# Designing a Binder for Tetratricopeptide Repeat Protein 26

The target is tetratricopeptide repeat protein 26 from Lepisosteidae, the gars.

Target sequence: MNQKARLAWELYLKMETSSESFSLLQLIANDCYKMGQFYYSAKAFDVLERLDPSPEYWEGKRGACVGIFQLILAGREPRETLREVLPLLRNTGNPQVEYIIRALRKWAKDNRVSL

Starting binder: MSAAEELKEELKSAGLDKALEIFEKYEERLENAKSYEELDKIFNELLKSFVEYEDNSEAYVRGLLLFLFFGFPLFGEFMRRNR

Here is the predicted structure of the unmutated complex.
């Protein structure tokens, strides 16, 4: 399951920018989201948002990043992964990010986790 | 079950009464939105209203996470209804 997402992402990285690579990005972003592979979903939505700055791609990236955080809370992902999530969230023009960062900082402070 | 119904069930199950109240206040406007841009603006208002209304730190984080997690499937369903 995690291996399929990683292989798809590695395929994307080898492809030249094209309508085909854009379609693969959308597949990775959406299917990984549905499957709970939030790391690759977030990475794919981040690229999509840069290629076509649409609220849809921000909405997907935001949800995937929160999904990573939920995995951390469930003990299914190392807390150190937050350091990879924060740059993805900050790479946006959407002002909603300040609410998300505030919530994450509050959680980290309450749990004595370094962001 | 729709993403909105799932979100409301999660909020009820978790005892997040203020979050549920806020979602229900904005639900009709979200359903009537005609674009992702409009949905985004209304959803931003929802989040701002919630963070100003919720003063319990655990409920604040839990509620915010549920809104943001369900936001993506919610927007997908709302946009499909307006095609």
């Amino acid at each position: 399951m995690n291996q399929k997402a990683r292989l798809a992402w590695e395929l994307y990285l080898k492809m030249e920018t094209s309508s085909e690579s854009f379609s693969l990005l959308q597949l990775i972003a959406n299917d990984c989201y549905k499957m709970g592979q939030f790391y690759y979903s977030a990475k794919a939505f981040d690229v999509l948002e840069r290629l076509d700055p649409s609220p849809e791609y921000w909405e997907g990236k935001r949800g995937a990043c929160v999904g990573i955080f939920q995995l951390i809370l469930a003990g299914r992902e190392p807390r150190e992964t937050l350091r990879e999530v924060l740059p993805l969230l900050r790479n946006t023009g959407n002002p909603q990010v300040e609410y998300i960062i505030r919530a994450l900082r509050k959680w980290a402070k309450d749990n004595r986790v370094s962001l | 079950m729709s993403a909105a119904e799932e979100l409301k069930e999660e909020l009820k199950s978790a005892g997040l009464d203020k979050a549920l109240e806020i979602f229900e206040k904005y639900e009709e406007r979200l359903e009537n939105a005609k674009s992702y841009e409009e949905l985004d603006k209304i959803f931003n208002e929802l989040l701002k209203s919630f963070v100003e209304y919720e003063d319990n730190s655990e409920a604040y984080v839990r509620g915010l996470l549920l809104f943001l997690f369900f936001g993506f499937p919610l927007f997908g369903e709302f946009m499909r209804r307006n095609r």

Every structure and every effect on binding described here comes from computation; none has been measured at the bench.

## Trial 1: D40L + S57Q + L68Y + F75A

D40, on the binder's helix 3, hydrogen-bonds to the target's N94 but sits near E59, a like charge. The other three changes are on helix 4. There, S57 lightly touches the target's K106 and D110, L68 packs against R62, V66 and I100, and F75 lies against E59.

The four changes together are a predicted loss for binding. The variant has no reliably placed pose, so its new contacts can't be read. One likely factor is size: alanine at 75 leaves little side chain to cover E59. The changes are not separated, and the starting design remains the working design.

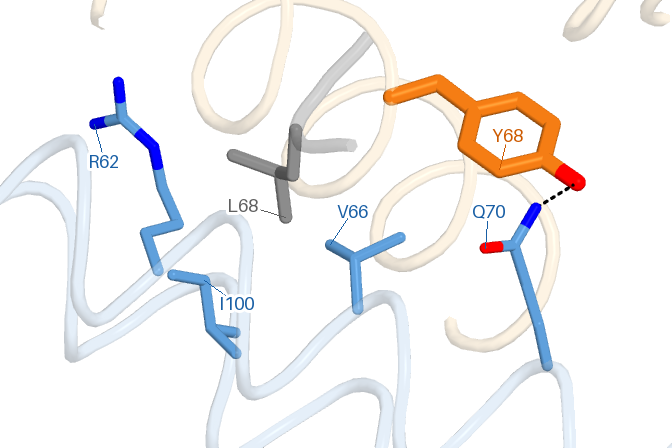
Close-up of L68Y, with the old side chain in gray, the new one in orange and the target's R62, V66, Q70 and I100 in blue. Each close-up shows one of several predicted models, with close polar atoms joined by dashes; the description keeps to bonds found in a majority of the models.

## Trial 2: Y36N + K48Y

Both positions are on helix 3. Y36 packs against the target's E56, while K48 only grazes Y99.

Judged against the working design, Y36N + K48Y is predicted to confer diminished binding to the target. The model doesn't settle on a trustworthy arrangement for the pair. Asparagine is smaller than tyrosine and has no aromatic ring, so lost packing at 36 may contribute, though K48Y could matter as much. Neither change is kept.

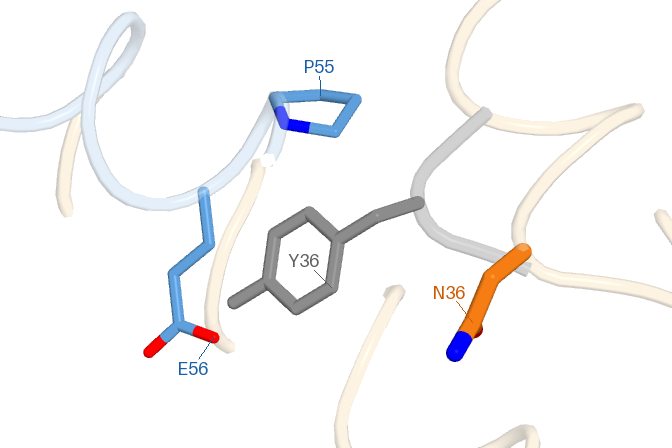
Close-up of Y36N, the variant laid onto the earlier design's pose, with the target's P55 and E56.

## Trial 3: Y36N + V51F

Y36N returns with a different partner. Y36 still packs against the target's E56, and V51, also on helix 3, packs against Y99.

Under Y36N + V51F, binding to the target is predicted to be worse. Again the modelled pose is too uncertain to show what the new residues touch. Phenylalanine is much bulkier than valine and may not fit where V51 meets Y99, but the loss can't be assigned to either change. The working design stands.

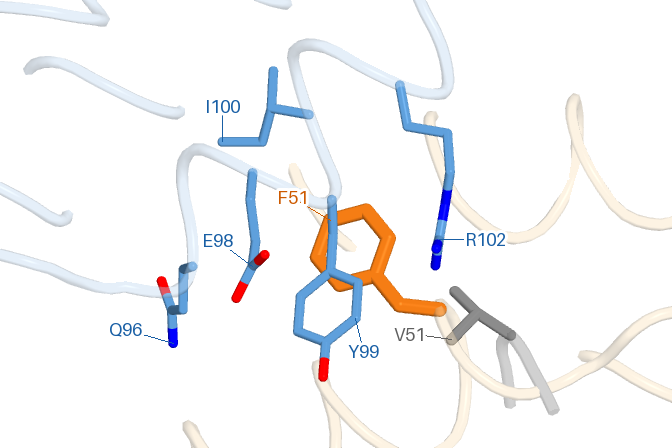
Close-up of V51F, the variant laid onto the earlier design's pose, with the target's Q96, E98, Y99, I100 and R102.

## Trial 4: E24K + Y60A + V61A + L64T

E24, on helix 2, has no steady contact with the target. The other three are on helix 4: Y60 hydrogen-bonds to the target's R102 and packs on A103 and K106, V61 brushes A103, and L64 packs on Y99.

Introducing these four changes into the binder lowers its predicted affinity for the target. No dependable pose emerges. Y60A and V61A both remove side-chain bulk, which probably thins the packing around A103 and K106. The share owed to each change is unknown, and all four are dropped.

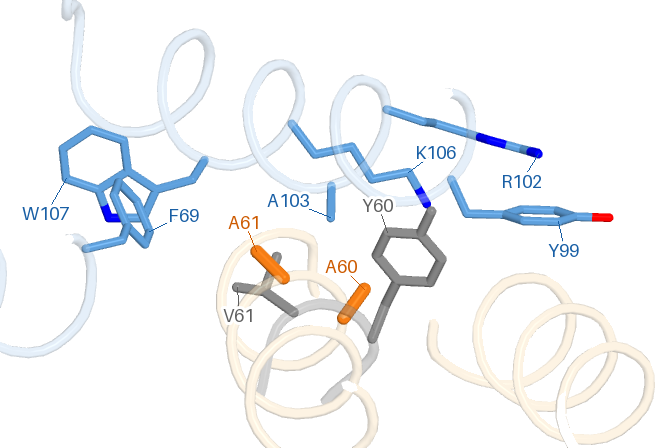
Close-up of Y60A and V61A, with the target's F69, Y99, R102, A103, K106 and W107.

## Trial 5: F43L + V51S + L68I + F72M

On helix 3, F43 packs on the target's R62 and V51 on Y99. On helix 4, L68 packs on R62, V66 and I100, while F72 reaches Y33, F45, E59 and G60.

Relative to the working design, the four changes weaken the modelled association with the target. The variant's placement is not reliable enough to list contacts. Two aromatic rings are lost and serine is smaller and more polar than valine, so weaker nonpolar packing is a reasonable suspicion. It remains a judgment on the group, which is not carried forward.

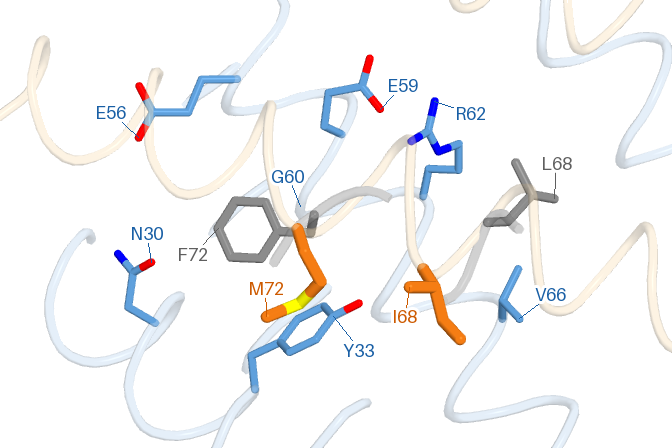
Close-up of F72M and L68I, the variant laid onto the earlier design's pose, with the target's N30, Y33, E56, E59, G60, R62 and V66.

## Trial 6: K18R + F72R

K18, on helix 2, has no steady contact with the target. F72, on helix 4, packs on the target's Y33, F45, E59 and G60.

K18R + F72R is a predicted gain for binding. R72 still packs on Y33, F45 and E59, and now also forms a salt bridge with E59, a hydrogen bond to N30 and a backbone hydrogen bond to E59. R18 remains without steady contact. The positive charge beside acidic E59 likely helps, although the two changes are never tested apart. Both enter the working design.

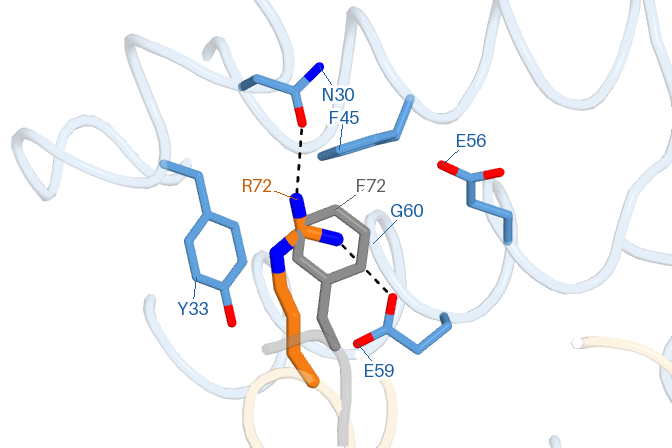
Close-up of F72R, with the target's N30, Y33, F45, E56, E59 and G60.

## Trial 7: F43W

This single change is on helix 3. In the working design, F43 packs on the target's R62 and Q96.

Judged against the working design, F43W is predicted to confer much improved binding to the target. Yet W43 itself only skims Q96. Elsewhere, Y36 moves its packing from E56 to P55 and gains a hydrogen bond to E59, and Y60 packs on R102, while D40 loses its contacts with P55 and N94. These shifts don't clearly explain so large a gain. W43 joins R18 and R72 in the working design.

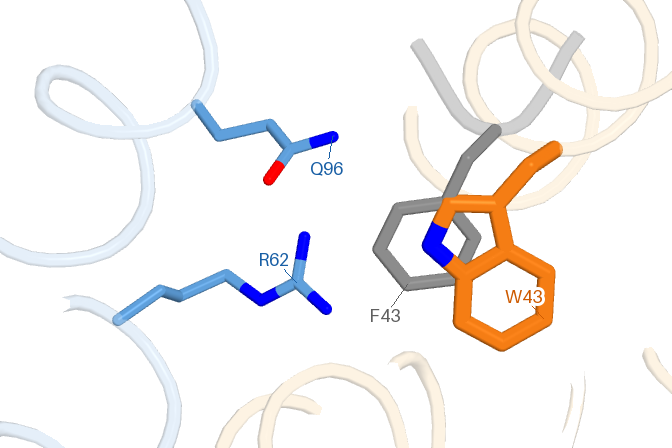
Close-up of F43W, with the target's R62 and Q96.

## Trial 8: K48Y + S57E + Y60M + L65V

K48, on helix 3, barely meets the target's Y99. On helix 4, S57 now hydrogen-bonds to D110, Y60 packs on R102, A103 and K106, and L65 packs on V66, F69 and Q70.

Under these four changes, binding to the target is predicted to be far worse. The pose is not confidently resolved. Glutamate at 57 would bring a negative charge toward D110, itself negative, which may be one cause among several. The working design is unchanged.

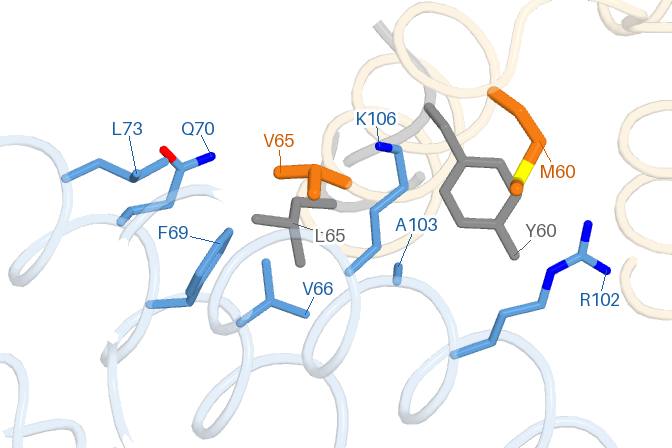
Close-up of L65V and Y60M, with the target's V66, F69, Q70, L73, R102, A103 and K106.

## Trial 9: Y60I + L64F

Both residues are on helix 4. Y60 packs on the target's R102, A103 and K106, and L64 packs on Y99.

Introducing Y60I + L64F into the binder sharply lowers its predicted affinity for the target. The model offers no firm placement. Isoleucine lacks tyrosine's ring and hydroxyl, a plausible handicap beside R102 and K106, but L64F may share the blame. Y60 and L64 stay.

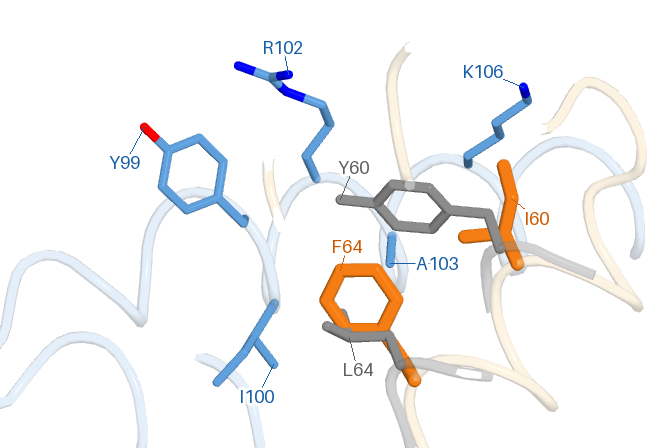
Close-up of Y60I and L64F, with the target's Y99, I100, R102, A103 and K106.

## Trial 10: Y36F + Y60I + L64V + F69M

Y36, on helix 3, packs on the target's P55 and E59 and hydrogen-bonds to E59. On helix 4, Y60 packs on R102, A103 and K106, L64 on Y99, and F69 on F38, G63, V66 and G67.

Relative to the working design, this set greatly weakens the modelled association with the target. F36 keeps no steady contact, I60 loses R102, V64 scarcely touches I100, and M69 only grazes V66 and Q70. Losing tyrosine's hydroxyl at 36 fits the missing hydrogen bond, but contacts thin at all four positions. None is adopted.

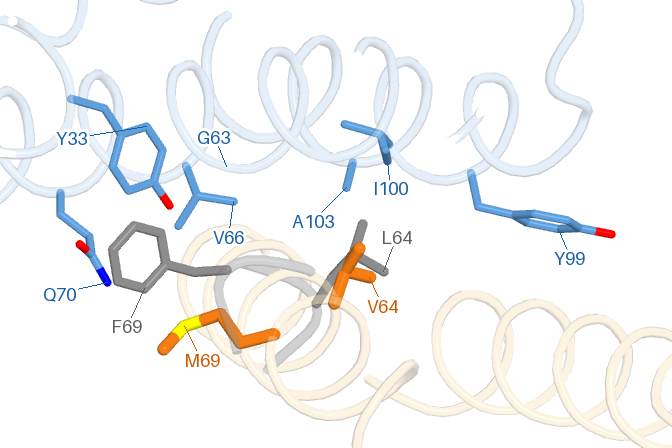
Close-up of F69M and L64V, with the target's Y33, G63, V66, Q70, Y99, I100 and A103.

## Trial 11: Y36F + L64F

Y36 packs on the target's P55 and E59, with a hydrogen bond to E59. L64 packs on Y99.

Y36F + L64F is a large predicted loss for binding. There is no confident pose to inspect. Phenylalanine at 36 cannot replace the tyrosine hydroxyl, which may cost the link to E59; the added bulk at 64 is an equally open suspect. The working design holds.

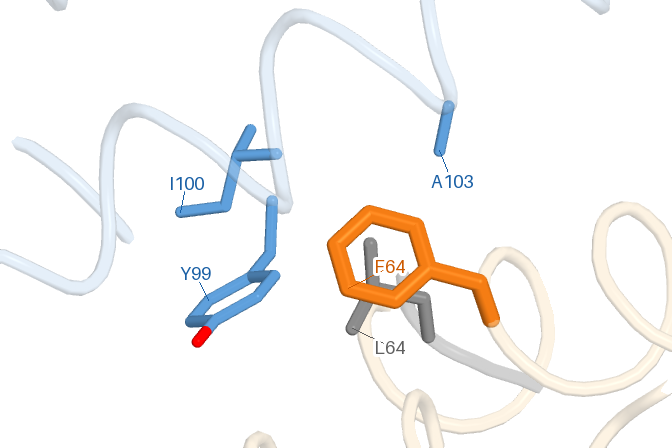
Close-up of L64F, with the target's Y99, I100 and A103.

## Trial 12: F69P + F75Y

Both positions are on helix 4. F69 packs on the target's F38, G63, V66 and G67, and F75 packs on E59.

Judged against the working design, F69P + F75Y is predicted to confer strongly diminished binding to the target. P69 keeps only V66, whereas Y75 packs on P55, E56 and E59. The hydrogen bond from S57 to D110 also disappears. Proline is small and lacks an aromatic ring, which probably accounts for some of the lost packing at 69. Neither change is retained.

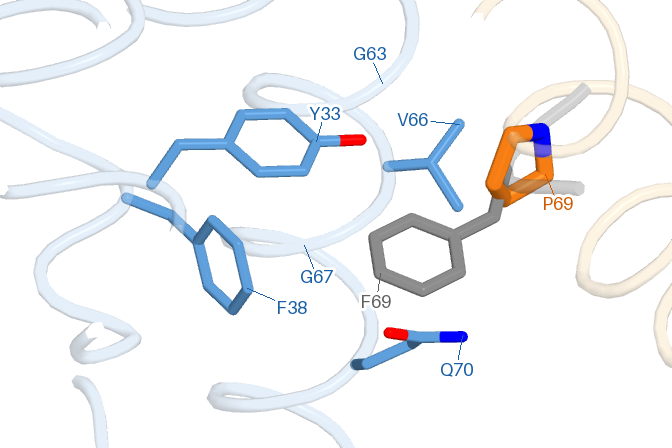
Close-up of F69P, with the target's Y33, F38, G63, V66, G67 and Q70.

## Trial 13: K48R + L65F + L68F + F69L

K48 just touches the target's Y99. On helix 4, L65 packs on V66, F69 and Q70; L68 packs on R62, V66 and I100 and makes a backbone hydrogen bond to R62; F69 packs on F38, G63, V66 and G67.

Under this combination, binding to the target is predicted to be far worse. F65 gains packing on L73, A103 and L104, and F68 gains Q96, but L69 keeps only F38 in its packing, with a backbone hydrogen bond to Y33. R72 stops packing on E59 and G60. The larger rings may crowd the site, so added contacts need not mean better binding. The working design stays put.

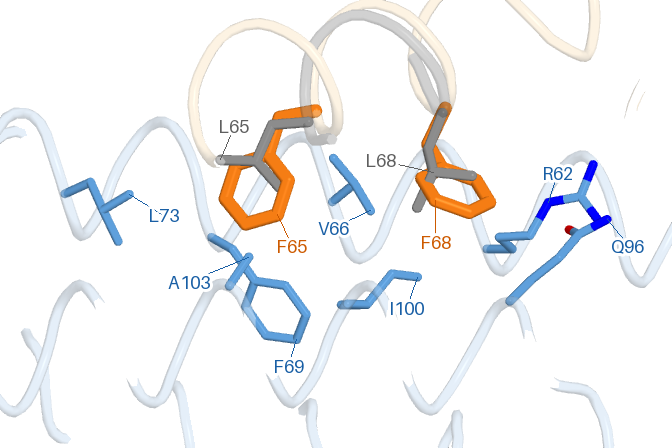
Close-up of L65F and L68F, with the target's R62, V66, F69, L73, Q96, I100 and A103.

## Trial 14: S57T

This change stands alone, on helix 4, where S57 hydrogen-bonds to the target's D110.

Introducing S57T into the binder sharply lowers its predicted affinity for the target. T57 packs on K106 instead, and the bond to D110 is gone. Y60 also stops packing on R102. Threonine is only slightly larger than serine, so the lost polar contact is the likelier clue, though it may not explain the full drop. Serine remains.

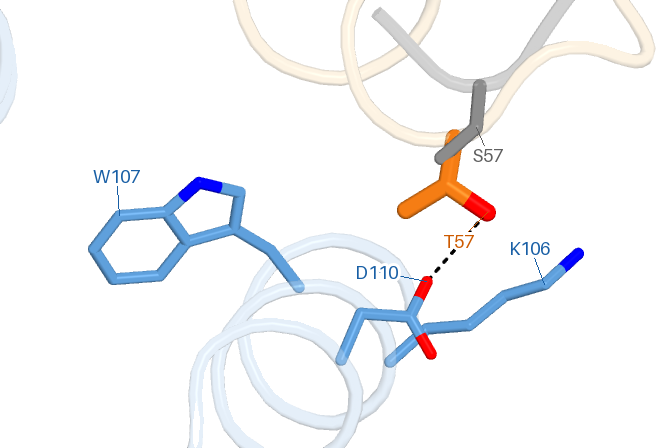
Close-up of S57T, with the target's K106, W107 and D110.

## Trial 15: N44R + K48T

Both residues are on helix 3. N44 hydrogen-bonds to the target's Q96, and K48 lightly touches Y99.

Relative to the working design, N44R + K48T greatly weakens the modelled association with the target. The variant's pose is unresolved. Arginine is larger than asparagine and charged, and so may disturb the contact with Q96, but K48T is not ruled out. Both changes are set aside.

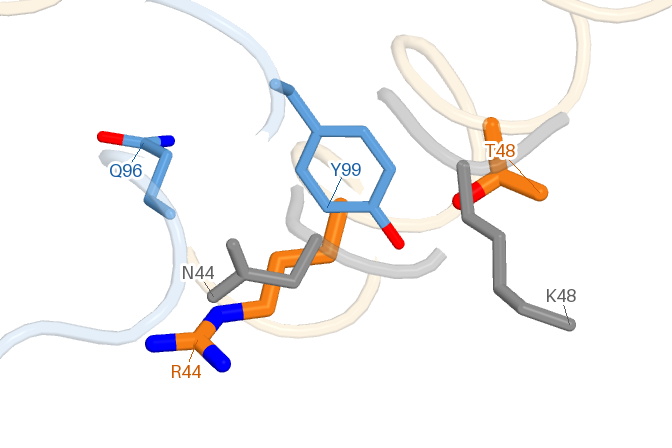
Close-up of N44R and K48T, with the target's Q96 and Y99.

## Trial 16: D40N + W43F + L64T + L66T

On helix 3, D40 has no steady contact with the target and W43 barely reaches Q96. On helix 4, L64 packs on Y99 and L66 slightly touches Q70.

The four changes together are a predicted gain for binding. N40 hydrogen-bonds to Q96, and T64 packs on both Y99 and A103. F43 and T66 still make only slight contact. V61 adds packing on K106 and W107, though Y60 gives up R102 and A103. Neutral asparagine in place of charged aspartate may suit Q96, but no single change earns the credit. All four are carried forward, returning position 43 to phenylalanine.

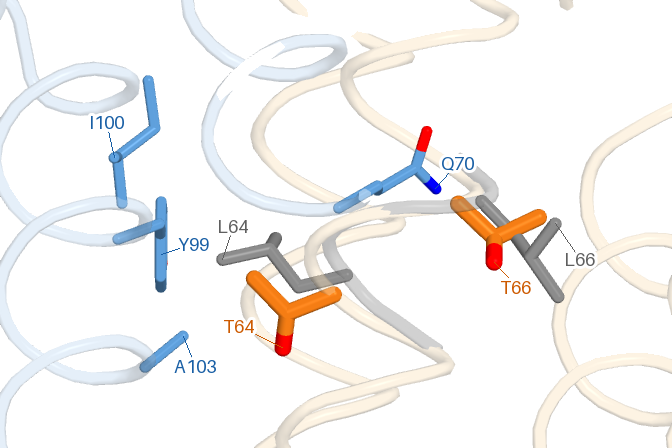
Close-up of L64T and L66T, with the target's Q70, Y99, I100 and A103.

## The best design

The best design is the one from trial 16. It differs from the start by K18R, D40N, L64T, L66T and F72R, and is predicted to bind far better.

Final binder: MSAAEELKEELKSAGLDRALEIFEKYEERLENAKSYEELNKIFNELLKSFVEYEDNSEAYVRGTLTFLFFGRPLFGEFMRRNR

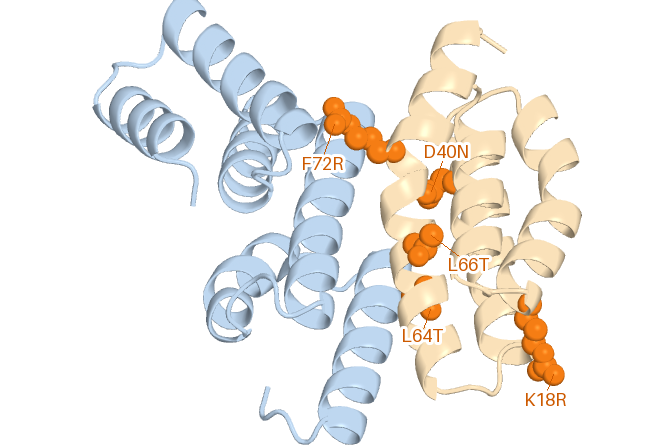
The whole final complex, with the target in pale blue, the binder in pale orange and the side chains that differ from the start as orange spheres.

## What this target wants from a binder

The predictions favor two neighboring helices with distinct jobs. On helix 3, they favor tyrosine at 36, packing on the target's P55 and E59 and hydrogen-bonding to E59; asparagine and phenylalanine there appear only in losing combinations. Asparagine at 40 and 44 offers neutral, polar contacts to Q96. Valine at 51 suits Y99 better than the sets containing phenylalanine or serine.

On helix 4, serine at 57 has the clearest support, because S57T fails alone. Tyrosine at 60, leucine at 65 and 68, and phenylalanine at 69 are worth keeping: every set replacing them loses, though none isolates the cause. Arginine at 72 matches acidic E59 and is the best-explained improvement, with the caution that K18R came with it.

Two positions need a lighter hand. Tryptophan at 43 helps greatly by itself, yet phenylalanine returns within a later gain, so the best choice depends on the surroundings. Threonine at 64 appears in both a losing and a winning set, while phenylalanine there loses in both of its pairings.

The predictions advise against trading away the aromatic ring at 69, placing negative charge at 57 near D110, or adding bulk along helix 4 merely to gain contacts. Testing the grouped changes singly would show which of these lessons hold.